User: What is the target? Here are its sequence and that of the starting binder, a 91-residue minibinder.

Target: MTADVTMKAAPTAPGFLTEEWAEDVRRALNAGPDEEARAAKLPNYWRWIEGVRSAYSYSWALGVVGLPDGQDSSAYLHVDWQDGQCVKAAVLGPAQPADVAADYVLRGGLASWQRLLSNECDPRRVVMYRELRLEKGDTLAFFQGIYFFAEAIGMLSKVPVRL

Starting binder: HEEEEEEELSESTRKALLKMLKSVRKQLRKRGDGDENDFYMRKLDRLIRKVESGKKGINLEHILLAIFYFHKKLFNIGPDDEFDEDFLRRQ

In silico complex, binder last:
Amino acid sequence: MTADVTMKAAPTAPGFLTEEWAEDVRRALNAGPDEEARAAKLPNYWRWIEGVRSAYSYSWALGVVGLPDGQDSSAYLHVDWQDGQCVKAAVLGPAQPADVAADYVLRGGLASWQRLLSNECDPRRVVMYRELRLEKGDTLAFFQGIYFFAEAIGMLSKVPVRL
Amino acid sequence: HEEEEEEELSESTRKALLKMLKSVRKQLRKRGDGDENDFYMRKLDRLIRKVESGKKGINLEHILLAIFYFHKKLFNIGPDDEFDEDFLRRQ
Repeated sequence: MTADVTMKAAPTAPGFLTEEWAEDVRRALNAGPDEEARAAKLPNYWRWIEGVRSAYSYSWALGVVGLPDGQDSSAYLHVDWQDGQCVKAAVLGPAQPADVAADYVLRGGLASWQRLLSNECDPRRVVMYRELRLEKGDTLAFFQGIYFFAEAIGMLSKVPVRL
Repeated sequence: HEEEEEEELSESTRKALLKMLKSVRKQLRKRGDGDENDFYMRKLDRLIRKVESGKKGINLEHILLAIFYFHKKLFNIGPDDEFDEDFLRRQ
């Protein structure tokens, strides 16, 4: 059997901001937190998240700025939710936030993304410290689902990726 | 130059924030006895009064982040740390 150990990447993980990585993200988002992660918080926390997730039908574009391959280079992970399922995840190229076709657009610097992807920070602190900033979309509506968002971006650190 | 550039919440936004804050307060009251809970309850009551007053200088993201923080305490969803208390002191 040549399969990887659970939760470990093959010898070469997908590159950051590739379509292969985005598909792995989609699968991780639909899998959700494991038993250990769920046990770490009170049941009513997960009940509130499920209340948001079960009917959630919006899209996010999560942007990174400061990419090394060009001045002002940016890219987005675009995530499309339909009734609590991530039906698509894709990579979008550079664009101004207002021009991105998503209900909510957030952006953060490469360093913040590297910490998030390497599990070097609590994803809820990413929101609290504004390392990802909401640049398009209704602020109040977005924050009403903020715990769902925080847990979702926490799943990104579980996806094997080559930075 | 006008240093008092106001940030005024719309009436509908203010009502929504108050509903969220009062819901958090109700849940914290159900959970807590003890001095630490009393401290957070006083901070929460102060924030509610601030939003109720309609005073200018209230930033929507700030209030939402404070609500996030109180939900964090309510749901035991991460370790407390110095930033969380520093953030609350500034509220």

Model: It is an SCP2 domain-containing protein from Actinomycetes, or possibly one domain of it. All structures and outcomes here are computed, so read every effect on binding as a prediction.

User: What is the site like?

Model: It is mostly helical. The target offers aromatic residues such as Tyr45, Trp48, Tyr129, Phe143 and Tyr147, nonpolar ones such as Leu42, Val127, Met128 and Leu140, and positive charges including Arg124, Arg125 and Arg130.

User: The starting binder has no reliably modelled placement, so contacts for its loop residue Phe83 are unknown. How does predicted binding fare with Phe83→Tyr?

Model: It stays about the same. The added hydroxyl leaves the placement unresolved, and the starting design remains the running best.

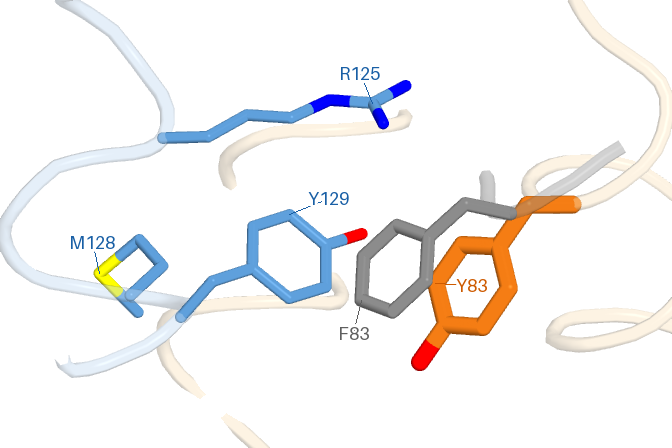
Phe83→Tyr near target Arg125, Met128 and Tyr129, with the old side chain gray, the new one orange and target residues blue. Throughout, dashed lines are the polar contacts of just the one model drawn; the text follows the consensus of the predictions, so the two can differ.

User: Binder Lys72, in helix 4, likewise has no assignable contacts. Describe the change in predicted affinity from Lys72→Leu.

Model: Predicted affinity rises, and this variant becomes the running best. The binder now takes a defined position, with Leu72 against target Arg124 and Tyr147 and a backbone hydrogen bond to Tyr147. Leucine probably suits the aromatic ring and the arginine's hydrocarbon stem, whereas lysine would bring like charges together.

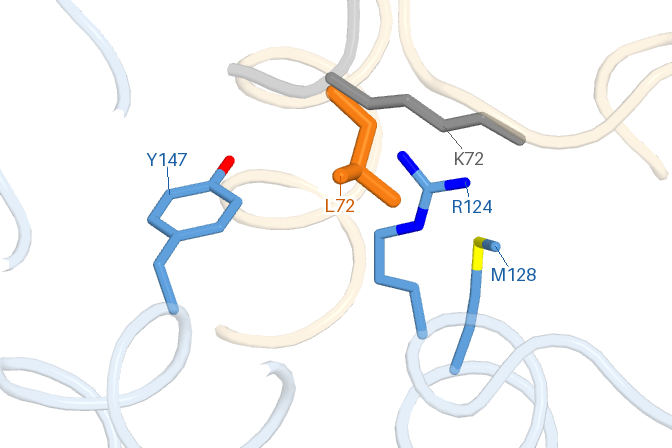
Lys72→Leu with target Arg124, Met128 and Tyr147.

User: Binder Met20, in helix 2, grazes target Leu140. True or false: compared with the running best, Met20→Phe changes binding very little.

Model: False; predicted binding deteriorates, and the placement becomes uncertain again. A rigid ring may not fit where flexible methionine does. Met20 stays.

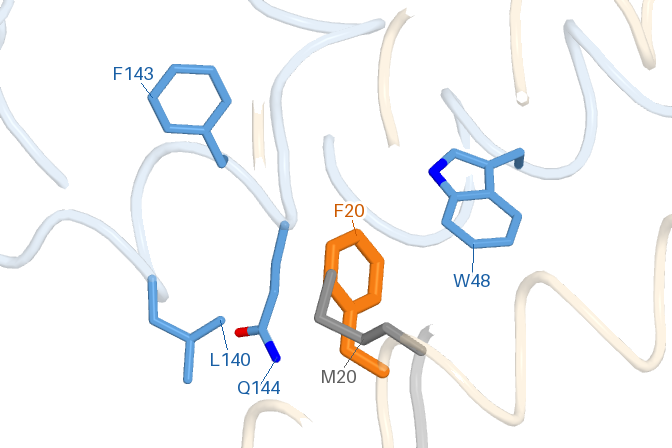
Met20→Phe with target Trp48, Leu140, Phe143 and Gln144.

User: Binder His62, in helix 4, makes no lasting contact with the target. Does binding survive His62→Leu intact?

Model: Yes, and it is predicted to improve, so Leu62 is carried forward. It makes no lasting contact either, but binder His71 gains a hydrogen bond to target Tyr147. Leucine favors helices and may help indirectly by steadying this one.

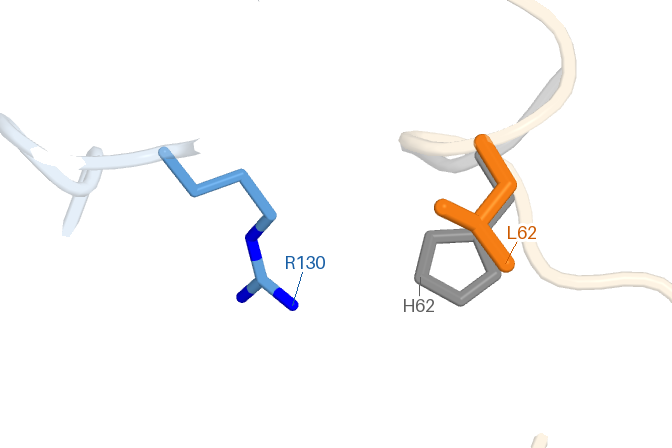
His62→Leu with target Arg130.

User: Binder Met41 in helix 3 and loop residues Gly78 and Asp81 all lack consistent target contacts. What happens to predicted affinity with Met41→Ile, Gly78→Asn and Asp81→Leu together?

Model: Predicted affinity rises, and all three join the running best. None of the new residues consistently touches the target in this variant, so contacts don't explain the gain, and no single substitution can take the credit.

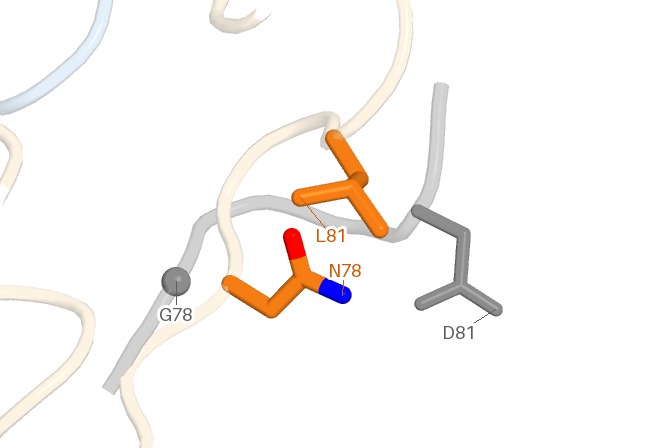
Asp81→Leu and Gly78→Asn, with no target residue near enough to draw.

User: In binder helix 4, Phe68 nestles among target Arg124, Val127, Met128, Ile146 and Tyr147, with a backbone hydrogen bond to Tyr147. Its neighbor Tyr69 rests on target Met128. True or false: Phe68→Arg with Tyr69→Ile changes binding very little.

Model: False; predicted binding deteriorates sharply, and the binder no longer has a credible placement. Both aromatic rings are gone, and arginine would put positive charge into a largely nonpolar patch beside target Arg124. That plausibly hurts, though the two effects can't be separated. Neither substitution is kept.

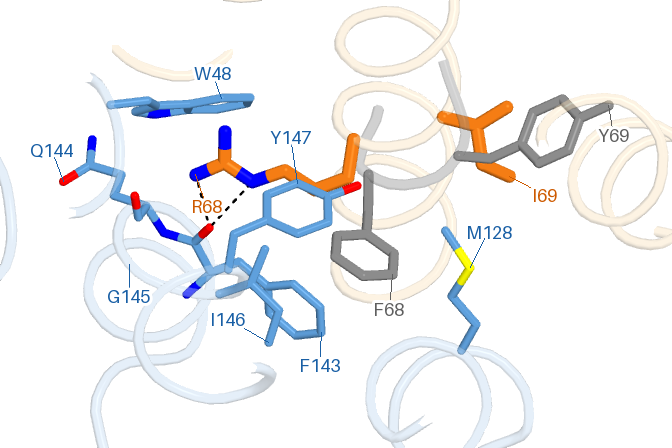
Phe68→Arg and Tyr69→Ile with target residues including Met128, Phe143, Ile146 and Tyr147.

User: Neither His1, at the binder's tip, nor Asp45, in its helix 3, holds a target contact. Does binding survive His1→Asn with Asp45→Asn?

Model: Yes, essentially intact in the prediction. Neither asparagine engages the target, which probably explains the indifference. The running best is unchanged.

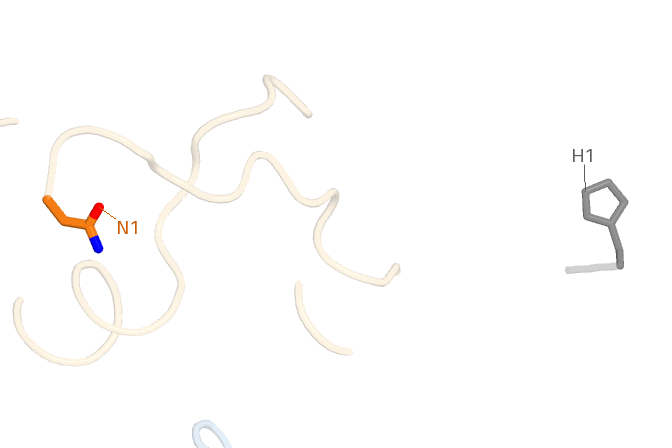
His1→Asn, with the old binder laid onto the new pose and no target residue near enough to draw.

User: Binder Tyr40, in helix 3, has no stable target contact, while His71, in helix 4, lies against target Tyr147 and hydrogen-bonds to it. Describe the effect of Tyr40→Arg with His71→Gly.

Model: Predicted affinity rises, making this the running best. Arg40 has no stable contact and Gly71 only brushes Tyr147, but binder Leu88 now settles on target Met128. The histidine's hydrogen bond appears dispensable. Removing its bulk may let the binder seat better, although Arg40 could also contribute.

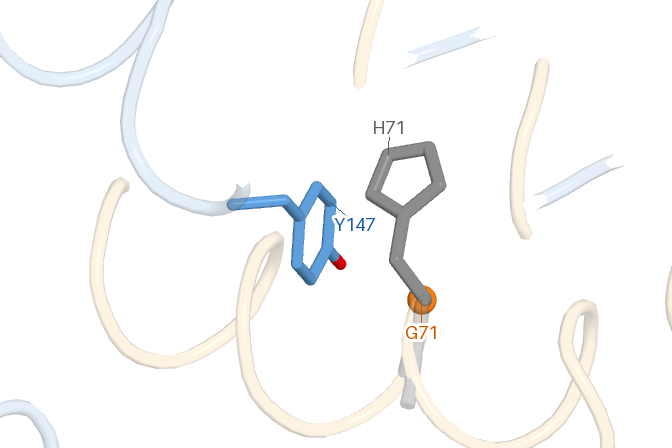
His71→Gly with target Tyr147.

User: Binder loop residue Asn76 leans on target Leu42. True or false: Asn76→Ile makes little difference to binding.

Model: False; modelled binding deteriorates greatly, so Asn76 stays. Ile76 only skims target Ala40, Lys41 and Arg124. Binder Phe75 gains a backbone-to-backbone hydrogen bond with target Leu42, and binder Ile77 trades target Tyr45 for Ala40 and Leu42. Meanwhile, target Arg125 loses its backbone hydrogen bond with binder Asp80 and its contact with Leu81. Branched isoleucine may disfavor a loop shape that asparagine allows.

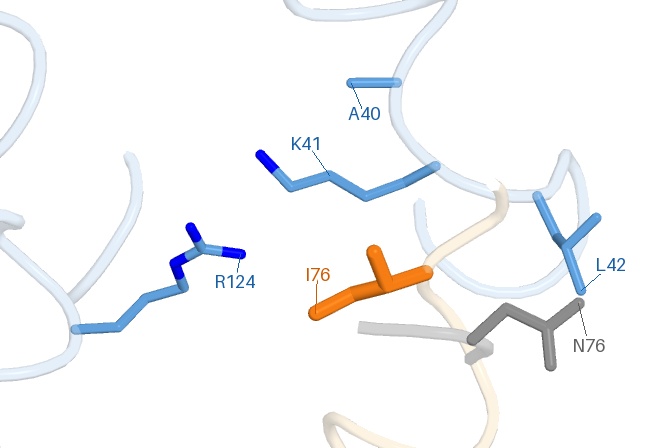
Asn76→Ile with target Ala40, Lys41, Leu42 and Arg124.

User: Binder Tyr69, in helix 4, rests on target Met128. Does binding survive Tyr69→Asp intact?

Model: No, it is predicted to weaken severely, and the variant is dropped. Asp69 still meets Met128, but the binder shifts. Its Asn76 leaves target Leu42, its Leu81 leaves Tyr129, and its Asp80 loses the backbone hydrogen bond to Arg125. A short, polar side chain is probably a poor replacement for a broad ring against methionine.

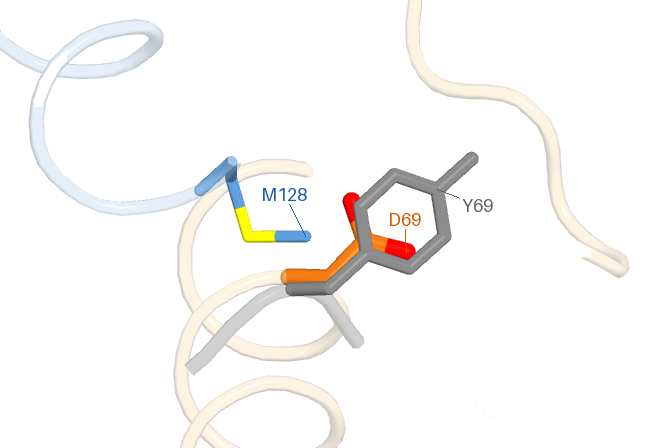
Tyr69→Asp with target Met128.

User: Binder Leu74, in helix 4, lightly touches target Leu42 and Asn44. How does predicted affinity respond to Leu74→Phe?

Model: Predicted affinity falls, so Leu74 stays. Phe74 merely grazes Asn44, and binder Leu88 comes off target Met128. The larger ring seems to disturb the fit without adding useful contact.

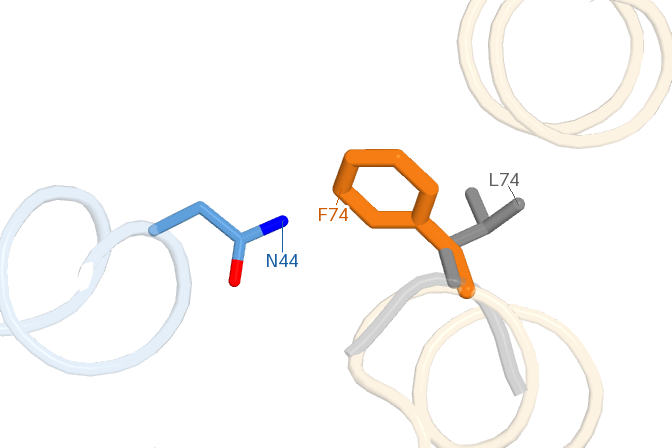
Leu74→Phe with target Asn44.

User: Binder Leu60, in helix 4, sits against target Thr139. True or false: Leu60→Phe changes binding very little.

Model: False; computed binding deteriorates, and Leu60 is retained. Phe60 reaches both Thr139 and Leu140 on the target, but binder Leu64 loses those same partners, and binder Glu61 leaves target Phe143. The ring apparently gains its contact by displacing its neighbors.

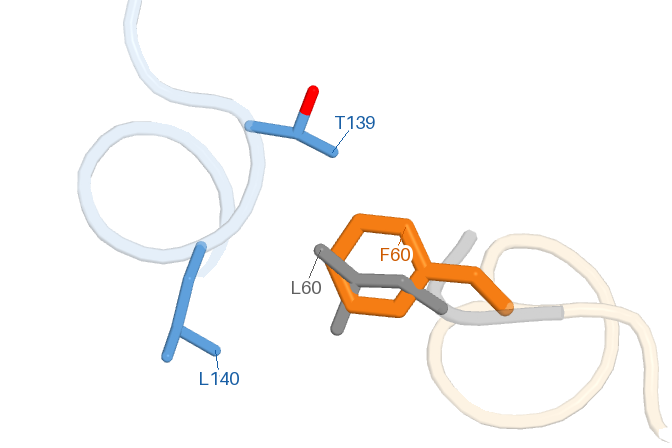
Leu60→Phe with target Thr139 and Leu140.

User: Binder Lys73, in helix 4, has no persistent target contact, and loop residue Phe83 now lies on target Met128. Does binding survive Lys73→Gly with Phe83→Val intact?

Model: No, predicted binding weakens greatly, and neither is kept. Val83 touches target Met128 and Tyr129, and binder Asn78 gains a backbone hydrogen bond to Arg124. However, binder Asp80, Leu81 and Leu88 lose their respective links to Arg125, Tyr129 and Met128. Glycine may loosen the helix, or the smaller valine may reshape the loop; this variant can't distinguish the two.

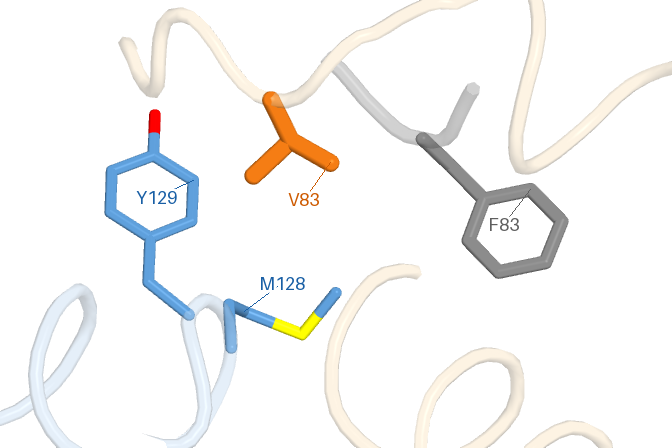
Phe83→Val with target Met128 and Tyr129, the old binder laid onto the new pose.

User: Binder loop residue Glu82 just brushes target Tyr129. Describe the change in predicted affinity from Glu82→Pro.

Model: Predicted affinity falls steeply, so Glu82 stays. Pro82 presses on target Arg125, but binder Asp80 loses its backbone hydrogen bond there, and binder Leu81 leaves Met128 and Tyr129. Proline's constrained backbone probably bends the loop away from its favored shape.

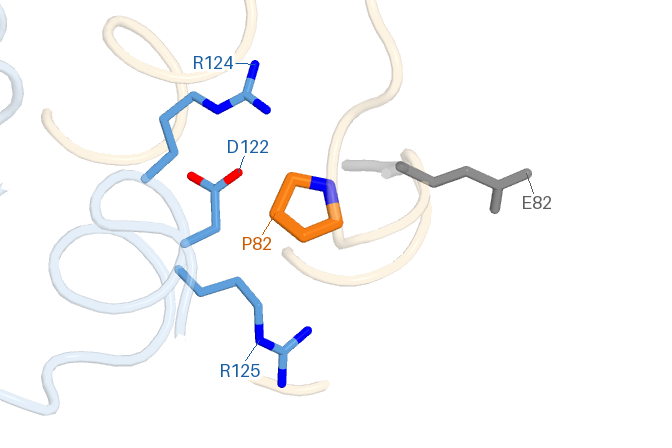
Glu82→Pro with target Asp122, Arg124 and Arg125, the old binder laid onto the new pose.

User: Binder Glu7, in helix 1, has no regular partner on the target. True or false: Glu7→Lys changes binding very little.

Model: True, as predicted here. Lys7 finds no partner either, so the charge reversal likely lies outside the interface. The running best keeps Glu7.

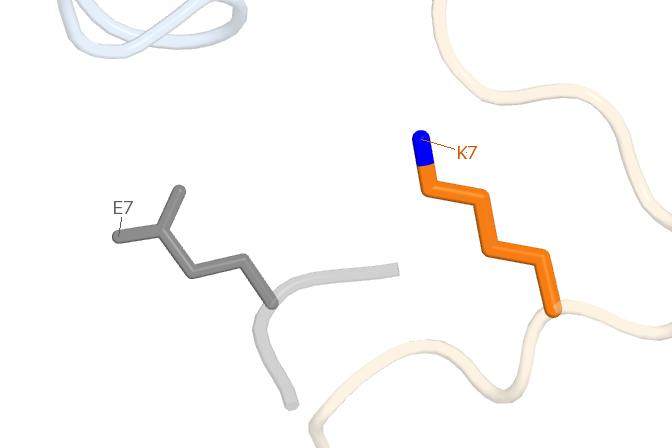
Glu7→Lys, with the old binder laid onto the new pose and no target residue near enough to draw.

User: Back at binder Tyr69, which lies on target Met128, does binding survive Tyr69→Asn intact?

Model: No, it weakens sharply in the prediction, and Tyr69 stays. Asn69 still touches Met128, but binder Leu88 no longer does. Since neutral asparagine and charged aspartate both fare badly, losing the large aromatic side chain is a likelier cause than charge alone.

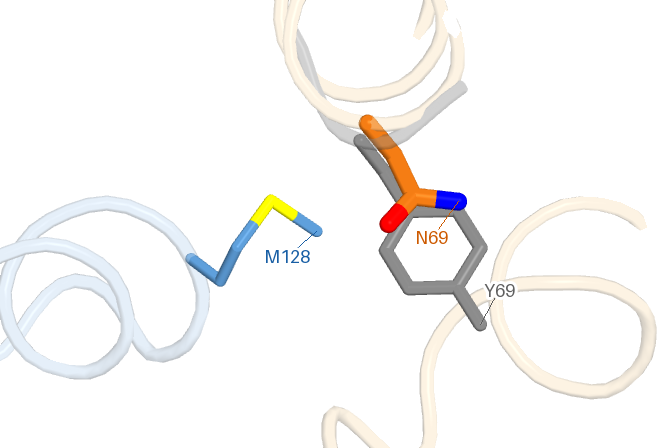
Tyr69→Asn with target Met128.

User: Binder Ile67, in helix 4, makes glancing contact with target Tyr147. What does Ile67→Val do to predicted affinity?

Model: Predicted affinity holds about steady. Val67 keeps the glancing contact, suggesting that the extra methyl group matters little. Binder Glu61 stops nestling against target Arg130, at no evident cost. The running best retains Ile67.

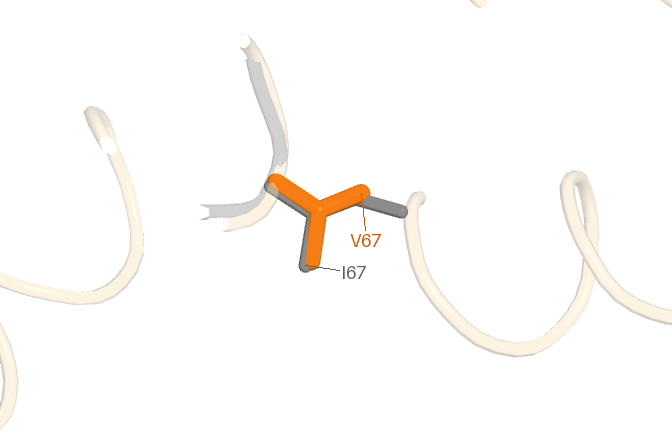
Ile67→Val, with no target residue near enough to draw.

User: Which design is best overall?

Model: The one carrying Tyr40→Arg, Met41→Ile, His62→Leu, His71→Gly, Lys72→Leu, Gly78→Asn and Asp81→Leu. It is predicted to bind far better than the start, with a confidently modelled interface.

Final binder: HEEEEEEELSESTRKALLKMLKSVRKQLRKRGDGDENDFRIRKLDRLIRKVESGKKGINLELILLAIFYFGLKLFNINPDLEFDEDFLRRQ

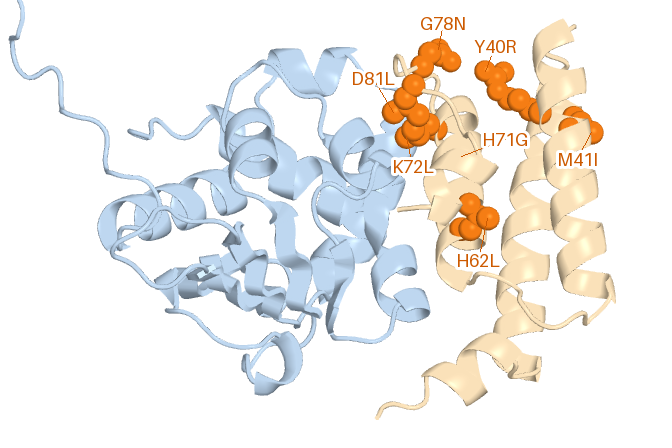
The whole final complex, with the target pale blue, the binder pale orange and side chains that differ from the start as orange spheres.

User: What does this target want from a binder?

Model: The predictions favor a largely nonpolar face on binder helix 4. At its center, aromatic Phe68 sits among target Val127, Met128, Ile146 and Tyr147, aromatic Tyr69 covers Met128, and uncharged Leu72 meets Arg124 and Tyr147. Toward one end, binder Leu60, Leu64 and Leu65 line the target surface around Thr139, Leu140 and Phe143, while acidic Glu61 forms a salt bridge with target Arg130. At the other, binder Phe75 meets target Tyr45, Trp48 and Tyr147.

They also favor preserving the binder's following loop, with Asn76 on target Leu42, Ile77 on Lys41 and Tyr45, and Asp80 making its backbone hydrogen bond to Arg125. Nonpolar binder residues Leu81, Phe83, Phe87 and Leu88 then gather around target Met128 and Tyr129.

They disfavor small polar residues at binder position 69, phenylalanine at 20, 60 or 74, isoleucine at 76 and proline at 82, as well as the pairs Arg68 with Ile69 and Gly73 with Val83. Avoid adding a contact at the expense of those that neighboring residues already make.